# Reshaping a Nanobody Surface Against an Hpt Domain

## The starting design and how it sits

The target is an Hpt domain-containing protein from Erythrobacteraceae. Domains of this family typically pass phosphoryl groups along bacterial signalling chains. The binder is a nanobody, a single antibody domain that usually grips with three loops, CDR1, CDR2 and CDR3. Residues are numbered sequentially along each chain.

Target sequence: MRMLPRSLDTALATAVGPDPALHRELRDALLESVERQVDLLRQARGDAHWYTVSARIRGLAVSFMDEDLTTVADAALLSAPGEPVVIDELTRWIEQTREEPIPG

Starting design: QVQLVESGGGLVQAGASLRLSCAASGSTSGATIIAMGWYRQAPGKQRELVAAILDKSGRANYADSVKGRFTISRDRAKNMVYLQMNSLKPEDTAVYYCNFMLLSDFAALSSWGQGTQVTVSS

Predicted complex (target, then binder):
Amino acid sequence: MRMLPRSLDTALATAVGPDPALHRELRDALLESVERQVDLLRQARGDAHWYTVSARIRGLAVSFMDEDLTTVADAALLSAPGEPVVIDELTRWIEQTREEPIPG
Amino acid sequence: QVQLVESGGGLVQAGASLRLSCAASGSTSGATIIAMGWYRQAPGKQRELVAAILDKSGRANYADSVKGRFTISRDRAKNMVYLQMNSLKPEDTAVYYCNFMLLSDFAALSSWGQGTQVTVSS
């Protein structure tokens, strides 16, 4: 399989060098933060809460240069609060990112 | 806000040792330190990674040019990171910067010190 680096992997390599074990630890930290925000999003009780948490997810995505997560976070910001498609996409992003091998 | 202060630089002869320290002070405001590192910039060159250490595991990575000579370490309780530099060479002459990477609910942030000069004479 040809492995093109994600923008996330490039950002991590710039920050701590190319070691896959270091990348995995930092990726796990990102995943933990995103999971926490997605849990809050599932529990959002009002429009302000939904958009505040969606903006946090976008900030995390941009900080790690993850284009896919940025796209889903933008969709959350443009959706009606509680939109199940957005929650599903965020959940899928988490699952895929956790299971994806680190290039190198 | 987190403020970083480097110390331990100086002028030494080739073959000598120096130990750099970096202290983090101020408030993380709910952010967690996830990585720390040392970078250097020689005149006319781009800043390069020297060594990085992850806060949780303590695993480290080194630039090839310093492997076996430099050791990064951290003290989690004091929010300190250190760089032990042995067998110094004139090519190690640079301003050394420490960096802390922090993670909050909304962003990853980098905090940088002002740098400490290391000069290695031949």

Every structure here is a computed model, and each verdict on binding is derived from those models; nothing is measured.

In the starting model, the nanobody lies across target helices and a short loop. CDR2 covers one side: binder Leu54 rests against target Leu22, Glu25 and Leu26, while the Asn61 side chain hydrogen-bonds to the backbone of target Val16. Ser57 also bonds to target Glu25. CDR3 covers the other side: binder Leu103 sits against target Ala29 and Phe64, Asp105 forms a salt bridge with Arg36, and Phe106 lies on Arg56. Framework residues Tyr39 and Leu49 add contacts near target Ala15 and Val16.

Each round tests its changes on the running best, which at first is this starting design.

## Serine 57 to threonine, leucine 103 to arginine

What happens when CDR2 takes serine 57 to threonine and CDR3 takes leucine 103 to arginine?

The pair is predicted to impair binding severely, so the starting design stays the running best. Before the changes, Ser57 hydrogen-bonds to target Glu25 and Leu103 touches Ala29 and Phe64. Afterward the model gives no reliable placement for either residue. A charged arginine probably suits that nonpolar spot poorly, but the round cannot separate the two changes.

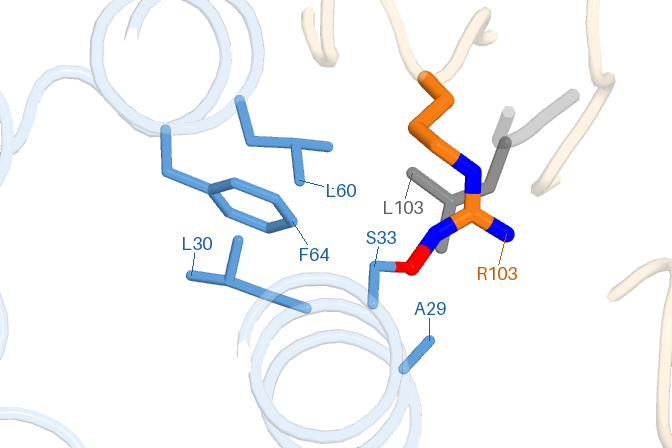
Leucine 103 to arginine, with the old side chain gray, the new one orange, and target residues Ala29, Leu30, Ser33, Leu60 and Phe64 blue. Throughout, dashed lines are the polar contacts of just the one model drawn; a bond that most other predictions lack is treated as absent in the text.

## Alanine 60 to histidine, alanine 108 to histidine

Can two small alanines, one in CDR2 and one in CDR3, both become histidine?

This version is predicted to bind more weakly, and the running best is unchanged. Ala60 only grazes target Asp19 and Leu22, and His60 keeps just a faint touch on Leu22. Ala108 has more to lose: its backbone hydrogen bond to target Ser63 and its contact with Phe64 both disappear. The bulk of histidine may be hard to fit at 108.

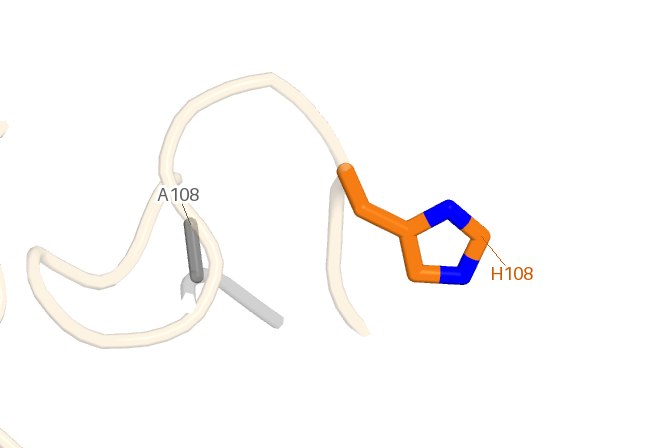
Alanine 108 to histidine, with the old binder laid onto the new pose; no target residue is close enough to be drawn.

## Alanine 35 to valine, phenylalanine 106 to aspartate

What if CDR1 gains a larger nonpolar residue at 35 while CDR3 swaps an aromatic for an acid at 106?

Together the changes are predicted to impair binding, and the starting design remains the running best. Val35 touches target Val16 and Leu26 more firmly than Ala35 does, though binder Leu54 loses Leu26. Asp106 still meets Arg56 and keeps the backbone bond to Leu60. An acid should suit a positive arginine, so the cost may lie in the missing aromatic ring.

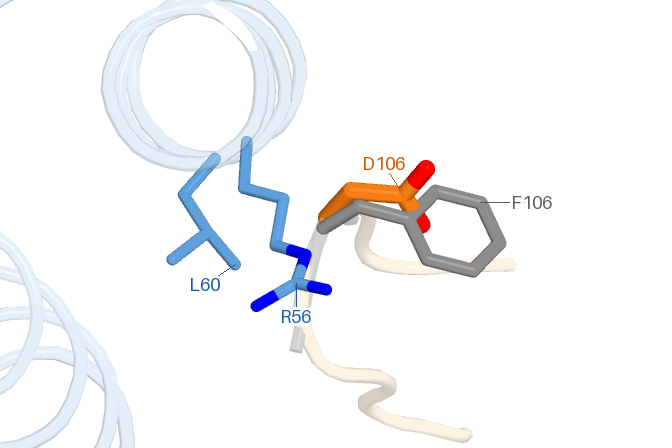
Phenylalanine 106 to aspartate, with target residues Arg56 and Leu60.

## Asparagine 61 to histidine, leucine 103 to tyrosine

Does the interface accept histidine at CDR2 position 61 and tyrosine at CDR3 position 103?

The double change is predicted to diminish binding greatly, and it is not carried forward. Asn61 starts with a hydrogen bond to the backbone of target Val16 and contacts with Asp19 and Leu22; Leu103 starts against Ala29 and Phe64. The new model places neither replacement dependably. Both are larger than what they replace, which may be part of the trouble.

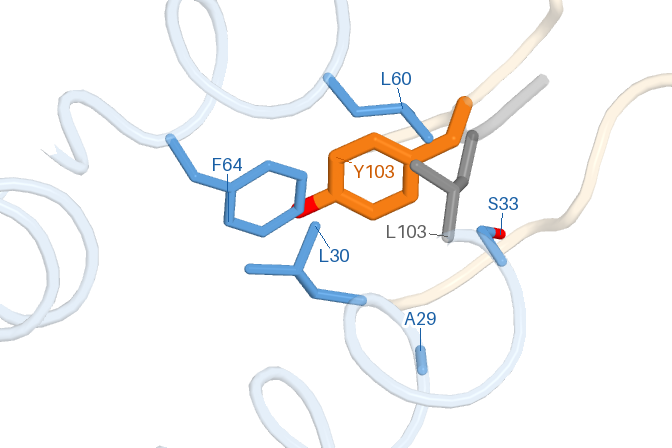
Leucine 103 to tyrosine, with the variant laid onto the earlier design's pose and target residues Ala29, Leu30, Ser33, Leu60 and Phe64.

## Alanine 35 to valine, alanine 60 to threonine, phenylalanine 106 to aspartate

How does the valine 35 and aspartate 106 pair fare when alanine 60 to threonine joins it?

The trio is predicted to bind more weakly than the running best, which stays in place. Val35 again gains firmer contact with target Val16 and Leu26, and Asp106 again keeps Arg56 and Leu60. Thr60 merely brushes Asp19. Elsewhere, binder Ala52 loses Val16 and Leu54 loses Leu26. As before, the lost aromatic ring is a plausible cost, not a proven one.

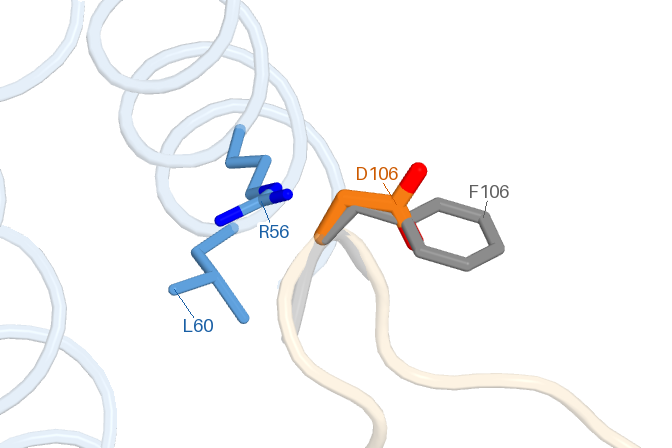
Phenylalanine 106 to aspartate, in the version that also carries threonine 60, with target residues Arg56 and Leu60.

## Leucine 54 to valine, phenylalanine 106 to tyrosine

What do two conservative changes do, leucine 54 to valine in CDR2 and phenylalanine 106 to tyrosine in CDR3?

The pair is predicted to improve binding and becomes the running best. Val54 touches the same target residues as Leu54: Leu22, Glu25 and Leu26. Tyr106 likewise keeps Arg56 and the backbone bond to Leu60. The contact list therefore does not explain the gain. One possibility is that tyrosine keeps the aromatic ring while adding a polar hydroxyl, but the changes arrive together.

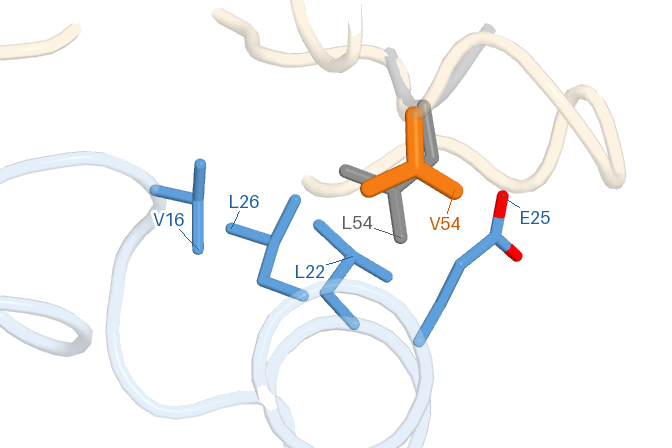
Leucine 54 to valine, with target residues Val16, Leu22, Glu25 and Leu26.

## Serine 29 to glycine, leucine 109 to threonine

Can changes away from the contact surface matter, here serine 29 to glycine in CDR1 and leucine 109 to threonine in CDR3?

They are predicted to boost binding, and both join the running best. Neither position has a steady contact with the target before or after, so the contacts offer no explanation. Any effect would have to be indirect, and the round does not show which change matters.

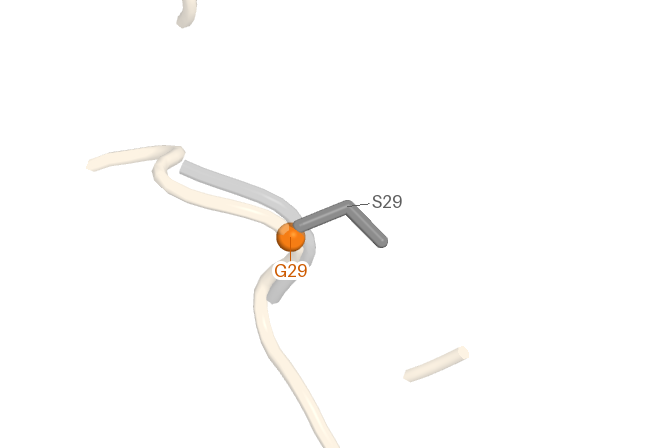
Serine 29 to glycine; no target residue is close enough to be drawn.

## Aspartate 55 to serine, aspartate 105 to tryptophan, tyrosine 106 to phenylalanine

What if two aspartates are replaced, 55 by serine and 105 by tryptophan, while tyrosine 106 returns to phenylalanine?

This version is predicted to bind far more weakly, and the running best holds. Asp55 has only a light touch on target Glu25, but Asp105 forms a salt bridge with Arg36, and Tyr106 sits on Arg56. None of the three new residues is placed reliably. Tryptophan has no negative charge to offer Arg36, a likely contributor to the loss.

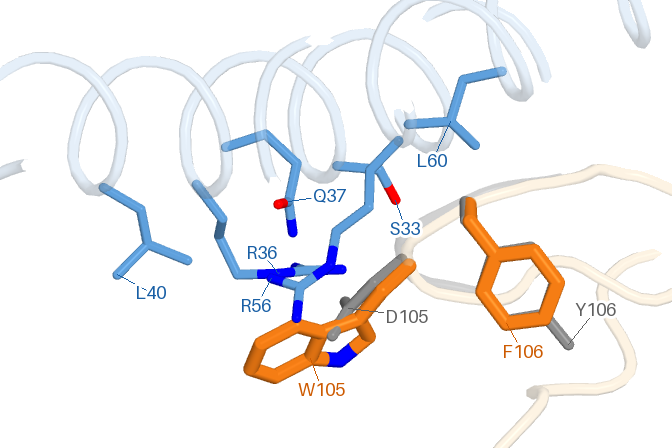
Aspartate 105 to tryptophan and tyrosine 106 to phenylalanine, with target residues Ser33, Arg36, Gln37, Leu40, Arg56 and Leu60.

## Valine 54 to alanine, methionine 101 to arginine

How much side chain does CDR2 need at 54, if it shrinks to alanine while CDR3 methionine 101 becomes arginine?

The combination is predicted to impair binding and is left behind. Val54 reaches target Leu22, Glu25 and Leu26, whereas Ala54 keeps only Glu25. Arg101 rests on Ala15 in place of methionine's light touches on Ala15 and Leu26, and binder Ile34 also loses Leu26. Alanine is probably too small to cover the nonpolar patch.

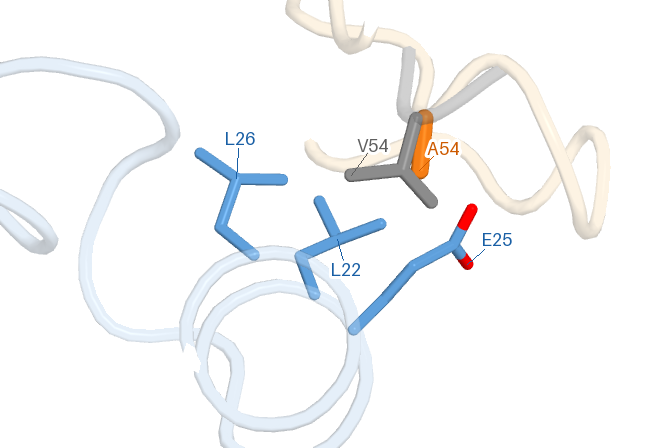
Valine 54 to alanine, with target residues Leu22, Glu25 and Leu26.

## Isoleucine 34 to leucine, alanine 107 to leucine

Does more nonpolar bulk help, with isoleucine 34 to leucine in CDR1 and alanine 107 to leucine in CDR3?

These changes are predicted to diminish binding strongly, so the running best stays. Leu34 keeps target Leu26 and adds Ala29, while Leu107 still has only faint contact, now with Leu60 and Ser63. The losses fall elsewhere: Val54 leaves Leu26, and Lys56 gives up its backbone hydrogen bond to Glu25. Extra bulk may disturb neighboring contacts.

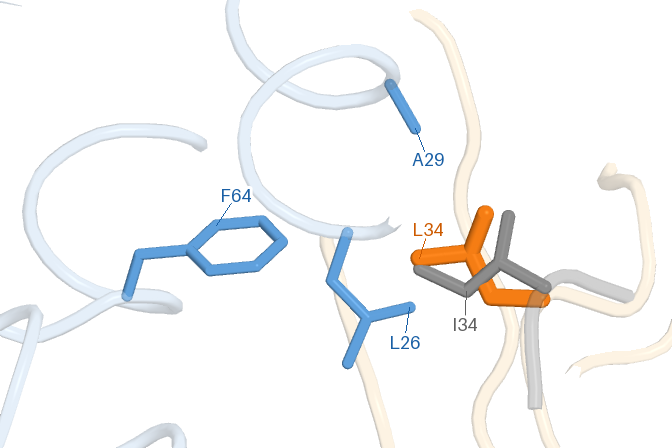
Isoleucine 34 to leucine, with target residues Leu26, Ala29 and Phe64.

## Asparagine 61 to glutamate, tyrosine 106 to arginine

What do two new charges do, glutamate at CDR2 position 61 and arginine at CDR3 position 106?

They are predicted to impair binding, and neither is kept. Asn61 loses its hydrogen bond to the Val16 backbone, and Glu61 lies against target Pro18 and Asp19. Arg106 keeps the Arg56 contact and the Leu60 backbone bond. Each new charge sits near a target residue of the same sign, so repulsion is a reasonable inference.

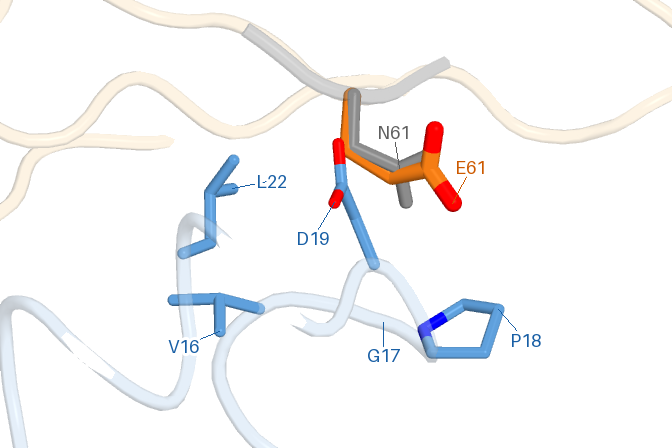
Asparagine 61 to glutamate, with target residues Val16, Gly17, Pro18, Asp19 and Leu22.

## Alanine 35 to tyrosine, asparagine 61 to isoleucine

Can position 35 in CDR1 take a tyrosine while asparagine 61 in CDR2 becomes isoleucine?

The answer is a large predicted loss of binding, and the running best is retained. The binder shifts on the target. Tyr35 reaches Leu22 and Leu26, and Ile61 reaches Leu22, but the bond from Asn61 to the Val16 backbone is gone. So are Tyr39's bond to Ala15 and the Val16 contacts of Leu49 and Ala52. Isoleucine's side chain cannot replace asparagine's hydrogen bond.

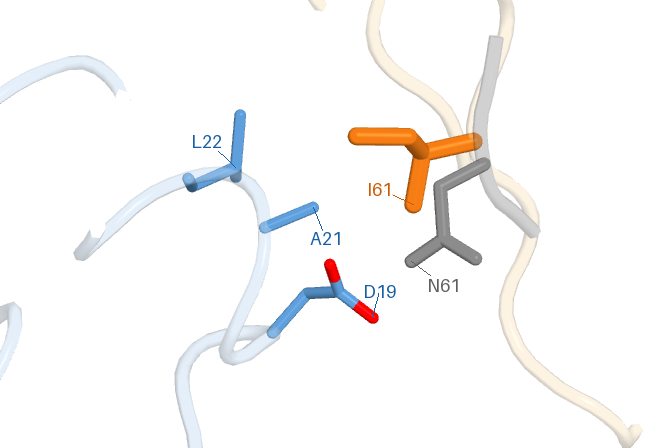
Asparagine 61 to isoleucine, with the old binder laid onto the new pose and target residues Asp19, Ala21 and Leu22.

## Valine 54 to methionine, tyrosine 106 to glutamate

What if CDR2 gets a longer nonpolar side chain at 54 and CDR3 an acid at 106?

This pair is predicted to bind more weakly, leaving the running best as it was. Met54 keeps target Leu22, Glu25 and Leu26 and adds Val16. Glu106 retains Arg56 and the Leu60 backbone bond, but Lys56 loses its backbone bond to Glu25. As with aspartate, an acid beside Arg56 may not make up for the missing aromatic ring.

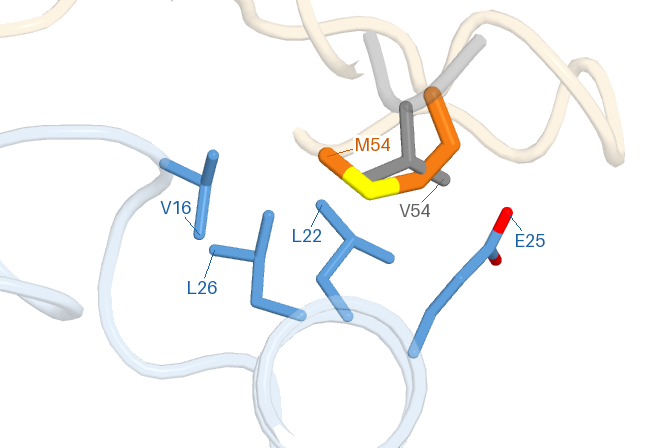
Valine 54 to methionine, with target residues Val16, Leu22, Glu25 and Leu26.

## Arginine 59 to tyrosine, tyrosine 106 to phenylalanine, alanine 108 to glutamine

How does the interface respond to tyrosine at 59 in CDR2, with phenylalanine at 106 and glutamine at 108 in CDR3?

The trio is predicted to impair binding severely and goes no further. The binder adopts a different pose. Arg59 gives up a salt bridge with target Asp19, and Tyr59 rests on Pro18 and Asp19 instead. Phe106 moves to Ser7 and Ser63, and Gln108 has no steady contact. Losing arginine's positive charge beside Asp19 is one likely cost among several.

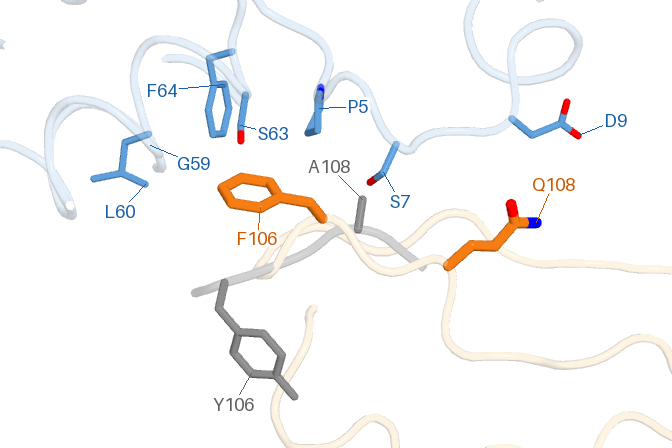
Tyrosine 106 to phenylalanine and alanine 108 to glutamine, with the old binder laid onto the new pose and target residues Pro5, Ser7, Asp9, Gly59, Leu60, Ser63 and Phe64.

## Aspartate 55 to glutamate, aspartate 105 to glycine

What happens if aspartate 55 lengthens to glutamate in CDR2 while aspartate 105 is cut back to glycine in CDR3?

Binding is predicted to be much weaker, and the running best does not move. The original Asp105 holds a salt bridge with target Arg36, whereas Asp55 makes only slight contact with Glu25. Neither replacement has a trustworthy position in the model. Glycine has no charge with which to answer Arg36, which probably matters.

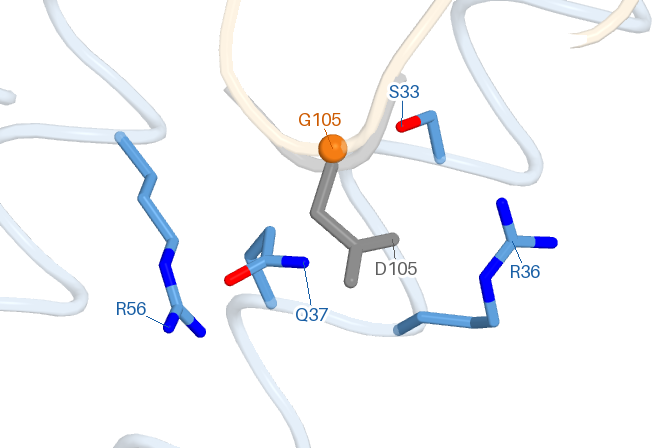
Aspartate 105 to glycine, with target residues Ser33, Arg36, Gln37 and Arg56.

## Asparagine 61 to glutamine, tyrosine 106 to phenylalanine

Is glutamine, a longer relative of asparagine, acceptable at 61 when tyrosine 106 becomes phenylalanine?

The two changes are predicted to diminish binding, and neither is adopted. Gln61 touches target Pro18, Asp19 and Leu22, yet the hydrogen bond to the Val16 backbone is absent. Phe106 keeps the same listed contacts as Tyr106. The added length at 61 may cost that bond, though the change at 106 could also contribute.

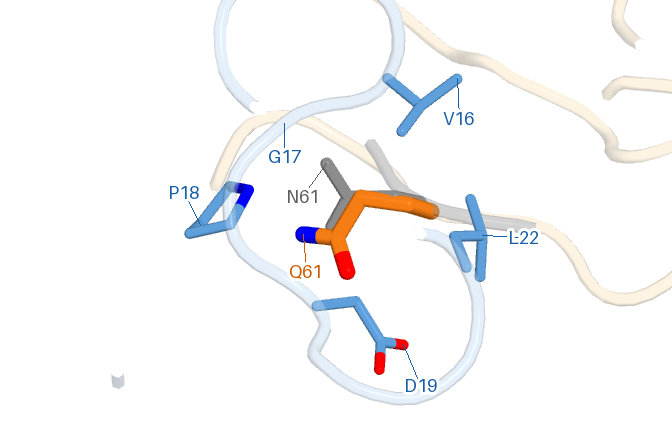
Asparagine 61 to glutamine, with target residues Val16, Gly17, Pro18, Asp19 and Leu22.

## Valine 54 to tyrosine, leucine 103 to threonine

Can an aromatic serve at CDR2 position 54 while CDR3 position 103 becomes threonine?

This version is predicted to bind far more weakly, and the running best remains. Val54 had been touching target Leu22, Glu25 and Leu26, and Leu103 had been touching Ala29 and Phe64. The model cannot place either new side chain with assurance. Threonine is smaller and more polar than leucine, so it probably covers the nonpolar surface less well.

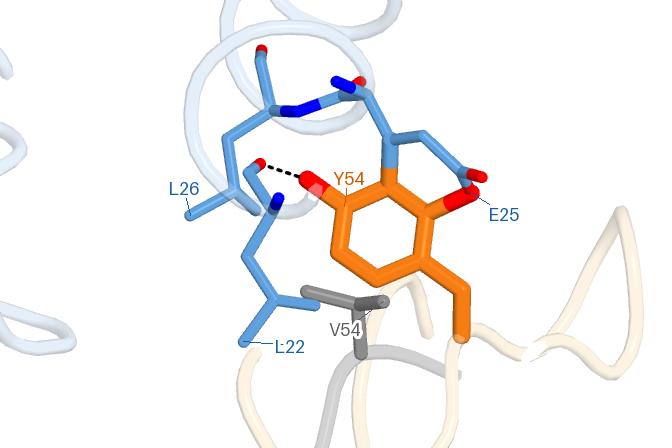
Valine 54 to tyrosine, with target residues Leu22, Glu25 and Leu26.

## Alanine 60 to methionine, leucine 103 to arginine

Does arginine at 103 fare differently when its partner is alanine 60 to methionine in CDR2?

The pair is predicted to impair binding badly, and the running best stands. Ala60 begins with only light contact to target Asp19 and Leu22, while Leu103 covers Ala29 and Phe64. Again, neither new residue settles reliably in the model. A charge placed against nonpolar surface remains the simplest inference, though methionine 60 may share the blame.

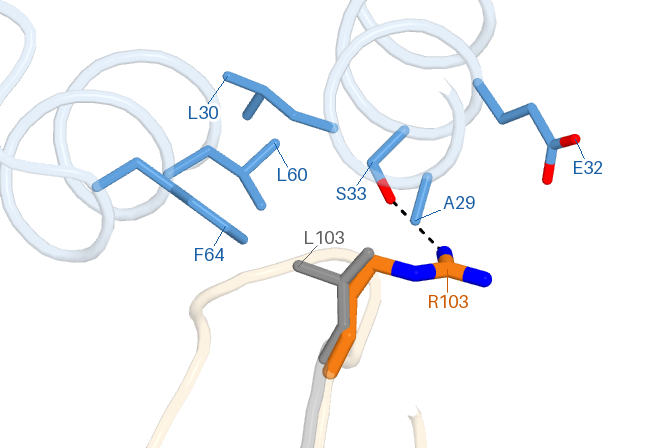
Leucine 103 to arginine, in the version that also carries methionine 60, with target residues Ala29, Leu30, Glu32, Ser33, Leu60 and Phe64.

## Isoleucine 34 to valine, alanine 35 to valine, valine 54 to methionine

What if three nonpolar positions are resized together, with valine at 34 and 35 in CDR1 and methionine at 54 in CDR2?

The trio is predicted to bind more tightly and becomes the running best. Val34 touches target Leu26 only lightly, but Val35 firms up against Val16 and Leu26, and Met54 keeps Leu22, Glu25 and Leu26. Tyr39 gains a bond to the Thr14 backbone, and Met101 gains Leu26 and Phe64. Lys56 loses its bond to Glu25. Better nonpolar coverage may outweigh that loss.

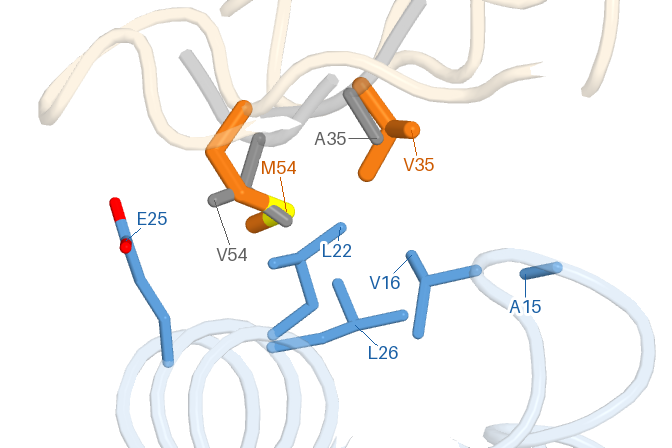
Valine 54 to methionine and alanine 35 to valine, with target residues Ala15, Val16, Leu22, Glu25 and Leu26.

## The final design

The last running best is the overall best, predicted to bind far more tightly than the starting design. It differs at six positions: Gly29, Val34, Val35, Met54, Tyr106 and Thr109.

Final design: QVQLVESGGGLVQAGASLRLSCAASGSTGGATIVVMGWYRQAPGKQRELVAAIMDKSGRANYADSVKGRFTISRDRAKNMVYLQMNSLKPEDTAVYYCNFMLLSDYAATSSWGQGTQVTVSS

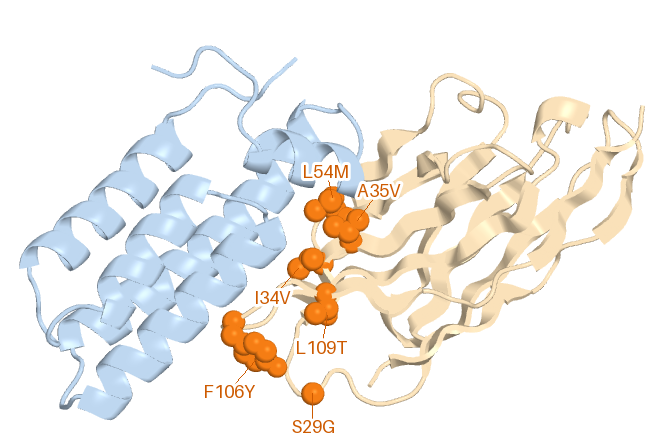
The whole final complex, with the target pale blue, the binder pale orange, and the side chains that differ from the start shown as orange spheres.

## What this target wants from a binder

The predictions favor nonpolar side chains of moderate size over target Val16, Leu22 and Leu26. Binder Val35 and Met54 fill that role in the final design, though both also appear in weaker combinations with an acid at 106. Alanine and tyrosine at 54 appear only in weakened designs.

Leu103 looks worth keeping against target Ala29 and Phe64: arginine, tyrosine and threonine all accompany large predicted losses. Asp105 suits positively charged Arg36, and both uncharged replacements fare badly. At 106, tyrosine is favored beside Arg56, while aspartate, glutamate and arginine all appear in weaker designs. Phenylalanine serves in the starting design, but its own effect is never isolated.

Asn61 is the favored partner for the Val16 backbone; histidine, glutamate, isoleucine and glutamine all coincide with weaker predicted binding. Small Ala108 is also best left alone on this evidence. Avoid charge against the nonpolar patches, negative charge near Asp19, and bulk that displaces neighboring contacts.

Every round combines changes, so these preferences are patterns, not isolated effects. The gain that comes with Gly29 and Thr109 remains unexplained by contacts.